Researcher: A binder for this site on the DUF424 domain-containing protein from the TACK group has to cover greasy strand side chains while accommodating the histidines, amides and charged residues among them. We are comparing a ranked series of nanobody variants, with each chain numbered sequentially rather than by an antibody scheme.

The target is: MAGLALDDVWVKVHKQGKQVLVAICDADLLGKEIKHGDVTIRITERFYGGFLTDIEEALRLMEEATSANLIGTKIVEAAVKRGFIHREAVVEIASIPHAMMVKV

The starting nanobody is: EVQLVESGGGLVKPGGSLRLSCAASGFTFSNYYLAWFRQAPGKEREFVSAITLVGGSSYADSVKGRFTISRDNAKNSLYLQMNSLRAEDTAVYYCAAVPEDFGDDDNPPVNVWGQGTLVTVSS

Modeller: All structures and binding outcomes here are computed, with no experiment behind them. Each round mutates the best design so far, which we call the template.

Researcher: What happens to binding with tyrosine 33 to aspartate, in CDR1?

Modeller: It is predicted to stay about level, so the template stands. Asp33 keeps the tyrosine's contact with target Met100 and adds a hydrogen bond to target His98. New hydrogen bonds also link CDR3 to target Asn69 and Thr44, without a net benefit.

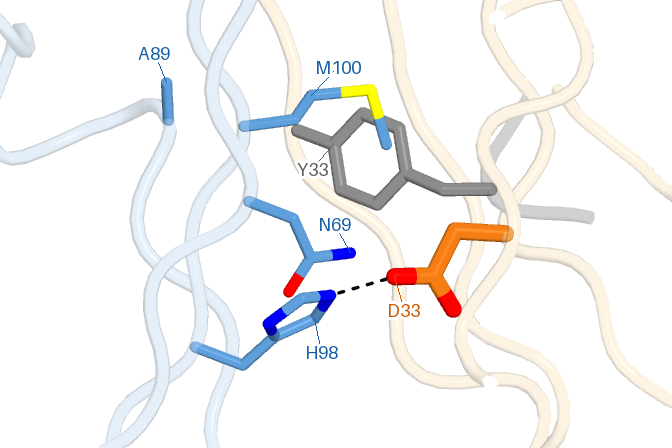
Tyrosine 33 to aspartate, with the old side chain gray, the new one orange, and target Asn69, Ala89, His98 and Met100 blue. The close-ups each come from a single predicted structure, whose polar contacts are dashed; the text counts only contacts that most of the models share.

Researcher: Evaluate glycine 103 to aspartate, in CDR3: better binder, worse binder, or equivalent?

Modeller: Equivalent in the predictions, and not kept. Gly103 has no lasting partner, whereas Asp103 forms a salt bridge with target Arg42. The pairing may only just repay the cost of taking both charges away from water.

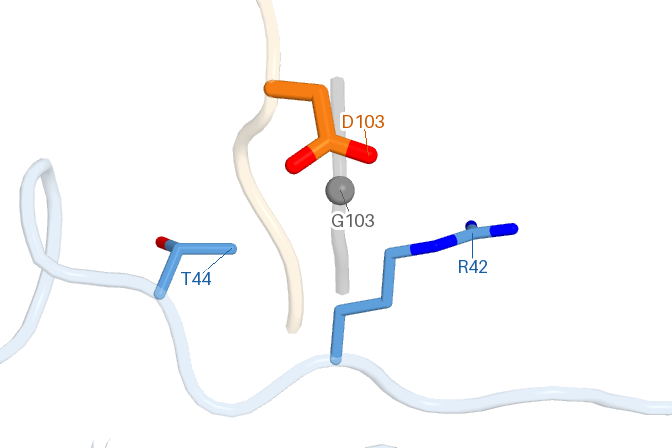
Glycine 103 to aspartate, with target Arg42 and Thr44.

Researcher: Are valine 54 to asparagine, tyrosine 59 to histidine and aspartate 104 to tryptophan together an improvement or a regression?

Modeller: A predicted regression, with no reliable placement on the target. In the template's CDR2, Val54 rests against target His36 and Val39, while binder Tyr59 and Asp104 only graze the surface. Making a greasy contact polar could be the cause, but the mutations are not separated.

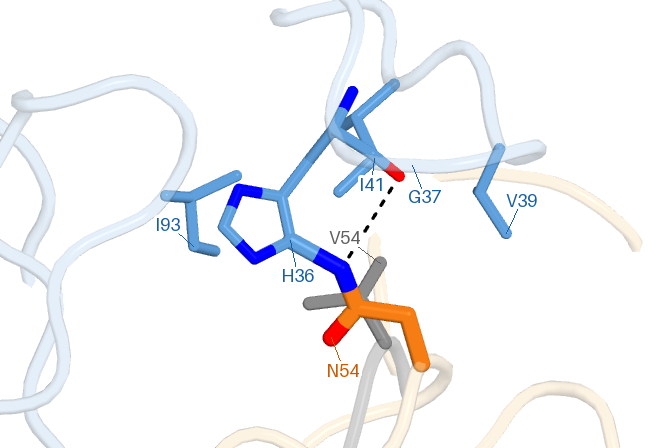
Valine 54 to asparagine, with target His36, Val39, Ile41 and Ile93.

Researcher: With aspartate 105 to proline, in CDR3, does the nanobody still hold on as well?

Modeller: Yes, about as well by prediction, and the template stays. Asp105 forms a salt bridge with target Arg46, which proline hardly reaches. That bridge therefore seems dispensable here.

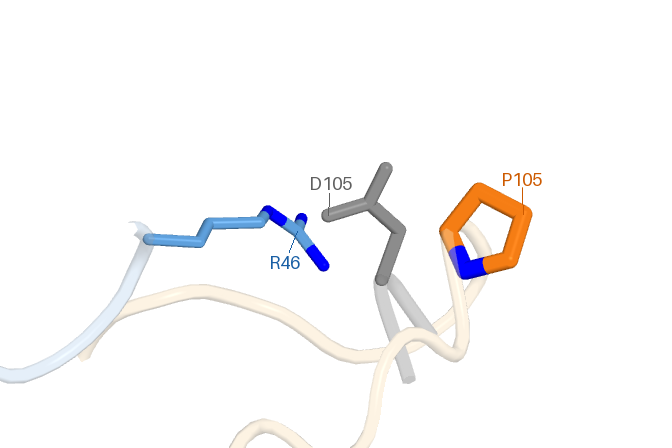
Aspartate 105 to proline, with target Arg46.

Researcher: Does glycine 56 to alanine, in CDR2, impair binding?

Modeller: No, it greatly improves predicted binding and gives us a new template. Glycine only brushes target Val91, while alanine's methyl group settles against it. Covering that nonpolar surface, and perhaps stiffening the loop, may explain the gain. Binder Thr52 leaves target Val91, binder Val98 reaches target Val102, and the backbone hydrogen bond to target Asn69 passes from binder Pro99 to Glu100.

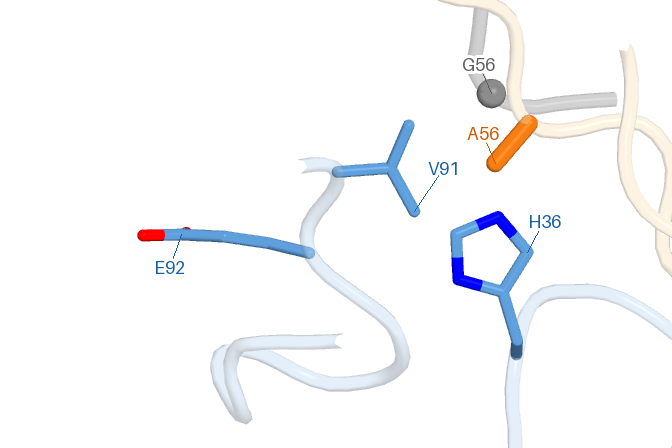
Glycine 56 to alanine, with target His36, Val91 and Glu92.

Researcher: How would you sort valine 110 to leucine, in CDR3: stronger, weaker, or no change?

Modeller: No real change is predicted, so valine stays. Val110 touches target Gln19, and the longer leucine also spreads over target His14, Lys15, Gln16 and Leu21. The contacts do not explain why this wider coverage earns nothing.

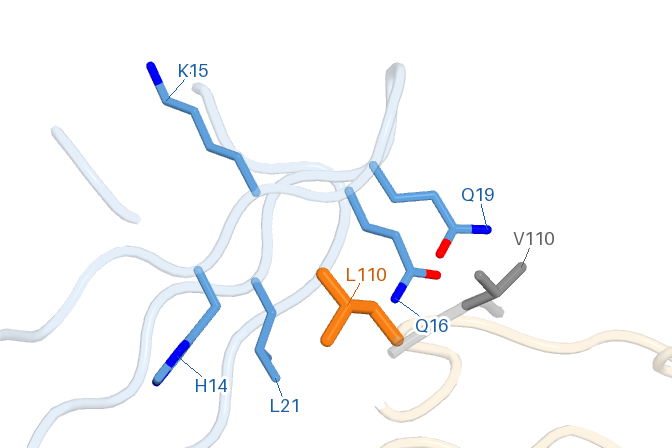
Valine 110 to leucine, with target His14, Lys15, Gln16, Gln19 and Leu21.

Researcher: What happens with tyrosine 33 to methionine, serine 58 to arginine and phenylalanine 102 to tyrosine?

Modeller: Predicted binding drops sharply, and the pose becomes uncertain. All three CDRs are affected: Tyr33 sits on target Met100 in the template, Ser58 on target Ala89, and Phe102 on target His14 and Phe47. No single mutation can be blamed.

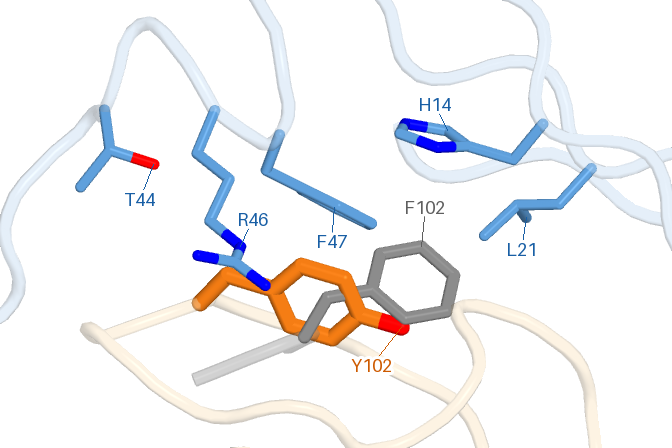
Phenylalanine 102 to tyrosine, with target His14, Leu21, Arg46 and Phe47.

Researcher: Is glutamate 100 to asparagine, in CDR3, better, worse, or equivalent?

Modeller: A far worse binder, as modelled. Glu100 hydrogen-bonds to target His98 and, through its backbone, to target Asn69. The shorter, neutral asparagine makes neither bond, and binder Phe102 comes off target Phe47. Glutamate's reach and charge probably help seat this loop.

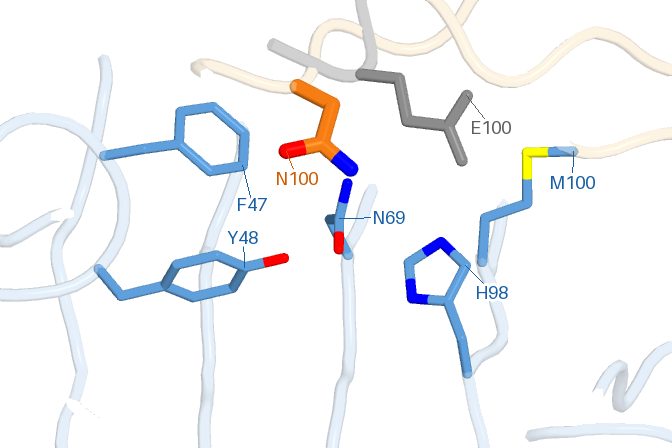
Glutamate 100 to asparagine, with target Phe47, Tyr48, Asn69 and His98.

Researcher: Take tyrosine 59 to arginine, proline 99 to glutamate and glycine 103 to arginine. Improvement or regression?

Modeller: A large predicted regression. These positions only skim the target before and after, so the new charges find no firm partners. Binder Glu100 loses its backbone bond to target Asn69, and binder Phe102 leaves target His14. Replacing proline and glycine may reshape CDR3, though their separate effects are unknown.

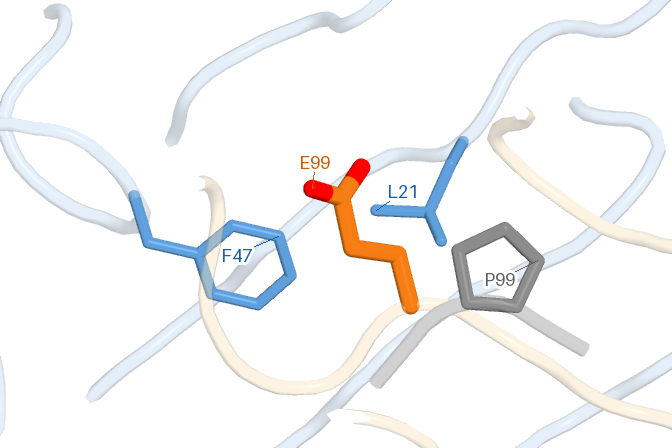
Proline 99 to glutamate, with target Leu21 and Phe47.

Researcher: With tyrosine 33 to aspartate on the Ala56 template, does the nanobody hold on as well?

Modeller: No, it is predicted to hold far less well. Asp33 again bonds to target His98 and touches target Met100, but binder Val98 loses target Val102 and binder Phe102 loses target Phe47. Since this mutation is neutral in the starting design, its cost seems to depend on how the surrounding loops sit.

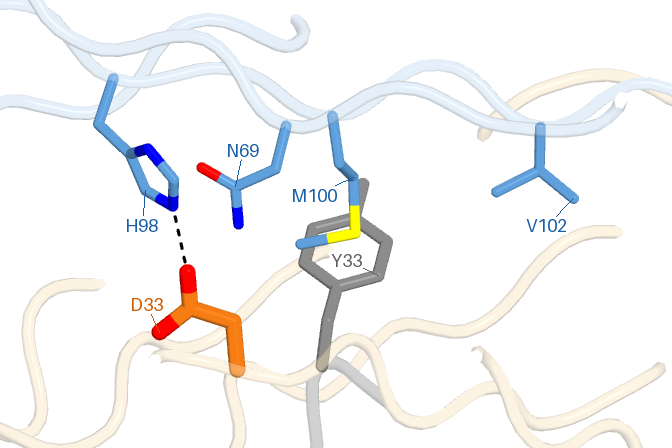
Tyrosine 33 to aspartate, with target Asn69, His98, Met100 and Val102.

Researcher: Does valine 54 to threonine impair binding?

Modeller: Yes, predicted binding is badly impaired. Val54 nestles among target His36, Val39, Ile41 and Ile93, and threonine loses both isoleucines. The two side chains have similar shapes, so the likely problem is a hydroxyl replacing a methyl in a greasy patch.

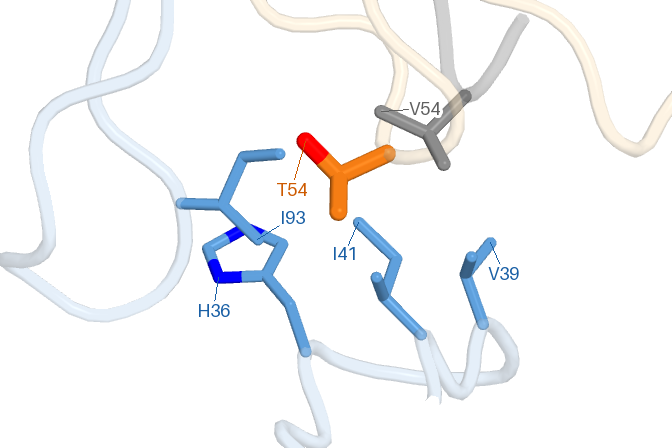
Valine 54 to threonine, with target His36, Val39, Ile41 and Ile93.

Researcher: Where does serine 58 to proline, in CDR2, belong: stronger, weaker, or no change?

Modeller: Much weaker, by prediction. Proline keeps serine's contact with target Ala89 and adds target Val91, so the contacts do not account for the drop. Its ring might constrain the backbone unfavorably.

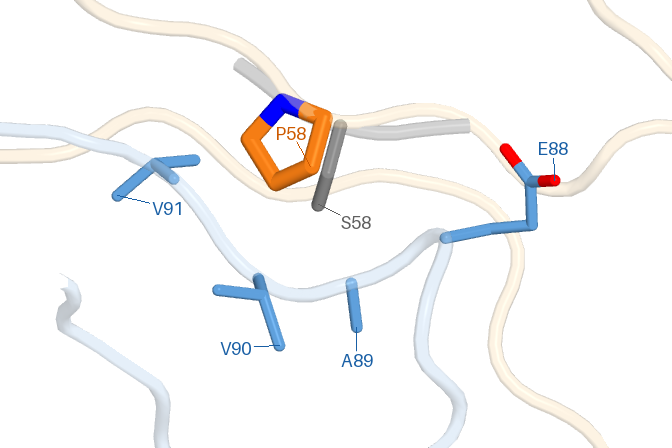
Serine 58 to proline, with target Glu88, Ala89, Val90 and Val91.

Researcher: What happens to binding with glycine 103 to glutamate?

Modeller: It is expected to fall steeply. Either residue makes only glancing contact with target Arg46, although binder Glu100 loses its backbone bond to target Asn69. The cause is unclear, and aspartate's neutral showing in the starting design argues against a strict need for glycine.

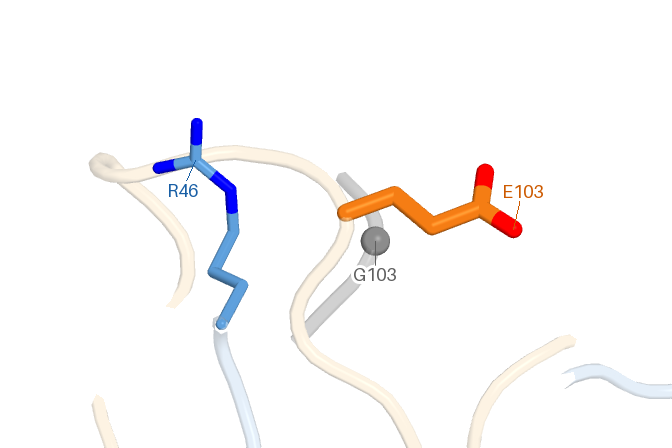
Glycine 103 to glutamate, with target Arg46.

Researcher: Evaluate tyrosine 33 to aspartate, phenylalanine 102 to serine and aspartate 105 to serine: better, worse, or equivalent?

Modeller: Far worse in the predictions. Binder Asp33 bonds to target His98 but leaves target Met100, and Ser102 gives up the ring's contacts with target His14 and Phe47. Binder Ser105 trades the salt bridge to target Arg46 for a backbone hydrogen bond. Lost aromatic packing is a plausible cause, though it is not isolated.

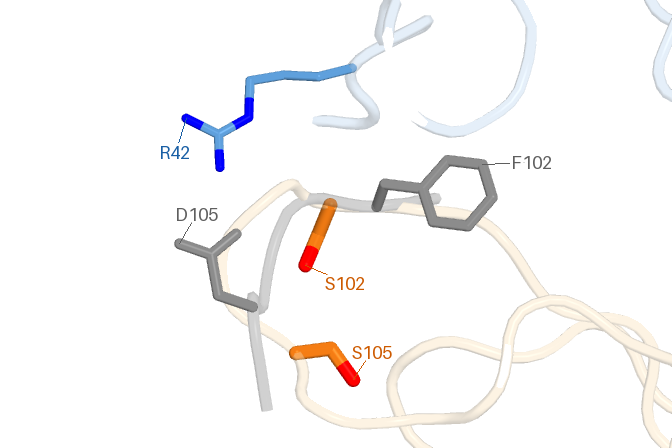
Phenylalanine 102 to serine and aspartate 105 to serine, with target Arg42 and the old binder laid onto the new pose.

Researcher: Are serine 57 to aspartate, serine 58 to arginine and valine 98 to alanine an improvement or a regression?

Modeller: A large computed regression, with no trustworthy pose. In the template, Ser57 grazes target Val91, Ser58 meets target Ala89, and Val98 lies against target Met100 and Val102. New charges in CDR2 or a smaller side chain in CDR3 could each contribute.

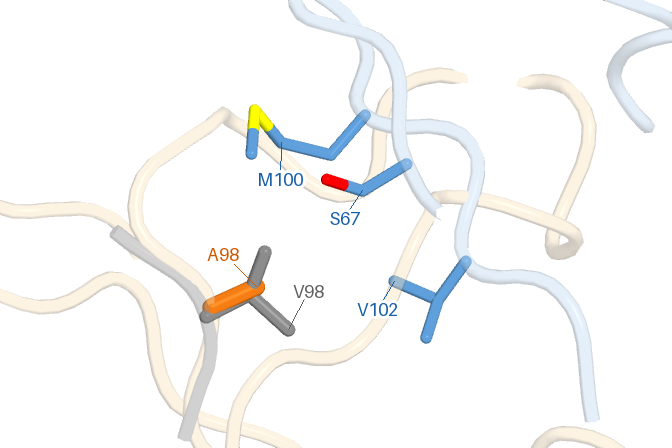
Valine 98 to alanine, with target Ser67, Met100 and Val102 and the variant laid onto the earlier design's pose.

Researcher: With tyrosine 33 to phenylalanine, alanine 56 to methionine and proline 109 to serine, does it still hold on as well?

Modeller: Yes, and even better by prediction, so all three enter the template. Binder Phe33 extends from target Met100 to Val91, His98 and Ala99. Binder Met56 reaches target His36 and Ile93 in place of Val91, while Ser109 in CDR3 largely lets go of target Gln16. Broader nonpolar packing may be responsible, but the credit belongs to the set.

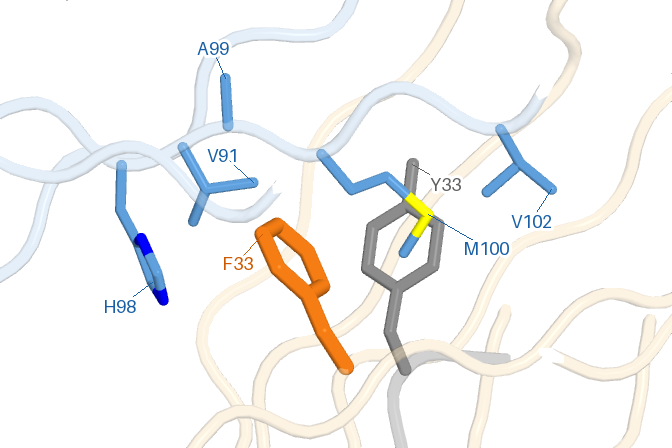
Tyrosine 33 to phenylalanine, with target Val91, His98, Ala99 and Met100.

Researcher: Does valine 110 to leucine impair binding on this template?

Modeller: No, predicted binding improves, and leucine is carried forward. Here Val110 already touches target His14, Gln16, Gln19 and Leu21, with a backbone bond to target Ser67. Leucine keeps these, adding target Lys15 and a backbone bond to target Gln19, while binder Asn107 bonds to target Gln16. The loop may now be placed to profit from a mutation that is neutral in the earlier round.

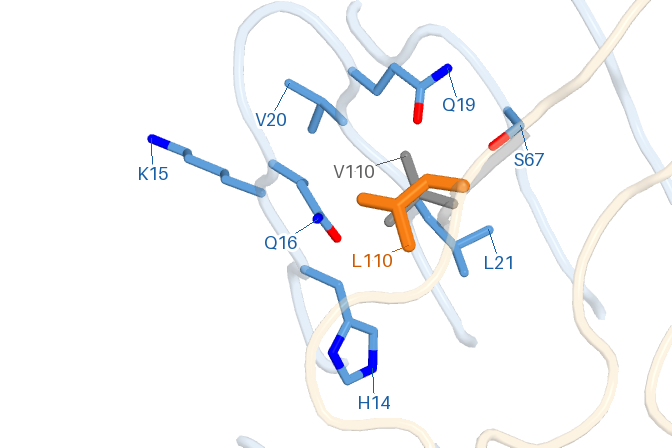
Valine 110 to leucine, with target His14, Lys15, Gln16, Gln19, Leu21 and Ser67.

Researcher: How would you sort asparagine 111 to methionine, in CDR3: stronger, weaker, or no change?

Modeller: Much weaker, as modelled, so asparagine stays. Asn111 hydrogen-bonds to target Thr66 and, through its backbone, to target Gln19. Methionine touches target Gln19 and Val102 but loses both bonds, suggesting that greasy contact cannot replace this polar fit.

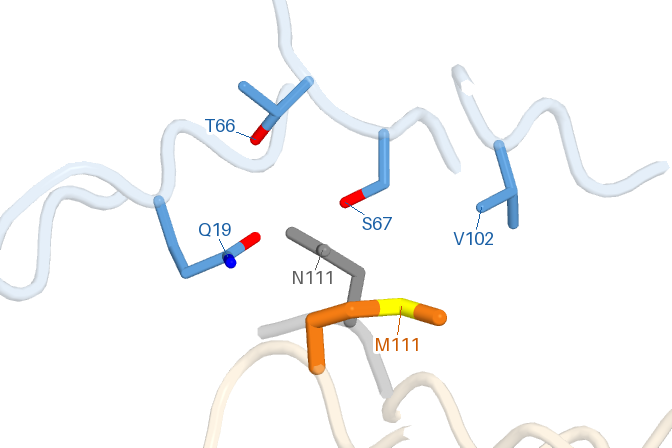
Asparagine 111 to methionine, with target Gln19, Thr66, Ser67 and Val102.

Researcher: Which design ranks highest overall?

Modeller: The one carrying Phe33, Met56, Ser109 and Leu110. It is predicted to bind far better than the start, with a confidently modelled interface.

Its sequence is: EVQLVESGGGLVKPGGSLRLSCAASGFTFSNYFLAWFRQAPGKEREFVSAITLVGMSSYADSVKGRFTISRDNAKNSLYLQMNSLRAEDTAVYYCAAVPEDFGDDDNPSLNVWGQGTLVTVSS

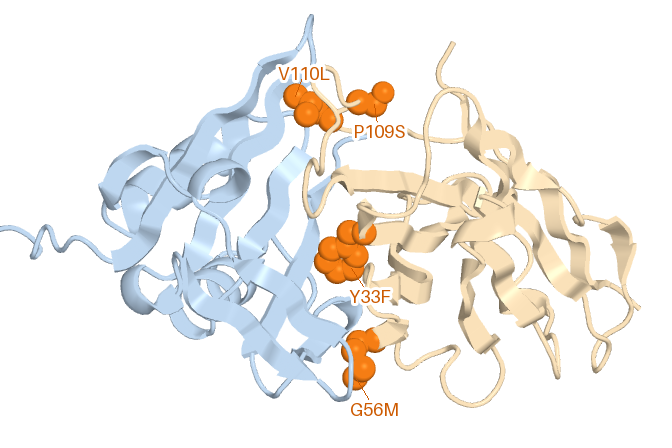
The whole final complex, with the target pale blue, the binder pale orange, and side chains that differ from the start as orange spheres.

Researcher: What does this target want from a binder?

Modeller: The predictions favor nonpolar cover for its strands. That means an aromatic ring at binder position 33 over target Met100, valine at 54 against target Val39, Ile41 and Ile93, and alanine or methionine at 56 near target Val91 or Ile93. Binder Val98, with framework Phe37 and Trp113, covers target Val102, and binder Phe102 lies on target His14 and Phe47. Leucine at binder position 110 is favored only in the template with Phe33, Met56 and Ser109.

They also favor keeping particular polar partners: binder Glu100 with target His98, and binder Asn111 with target Thr66. Salt bridges to target Arg42 and Arg46 appear to matter little.

The predictions argue against a polar residue at binder position 54, proline at 58, asparagine at 100, glutamate at 103, methionine at 111 and, once Ala56 is present, aspartate at 33. Extra contacts alone do not ensure better predicted binding, so each mutation needs judging in the template that will carry it.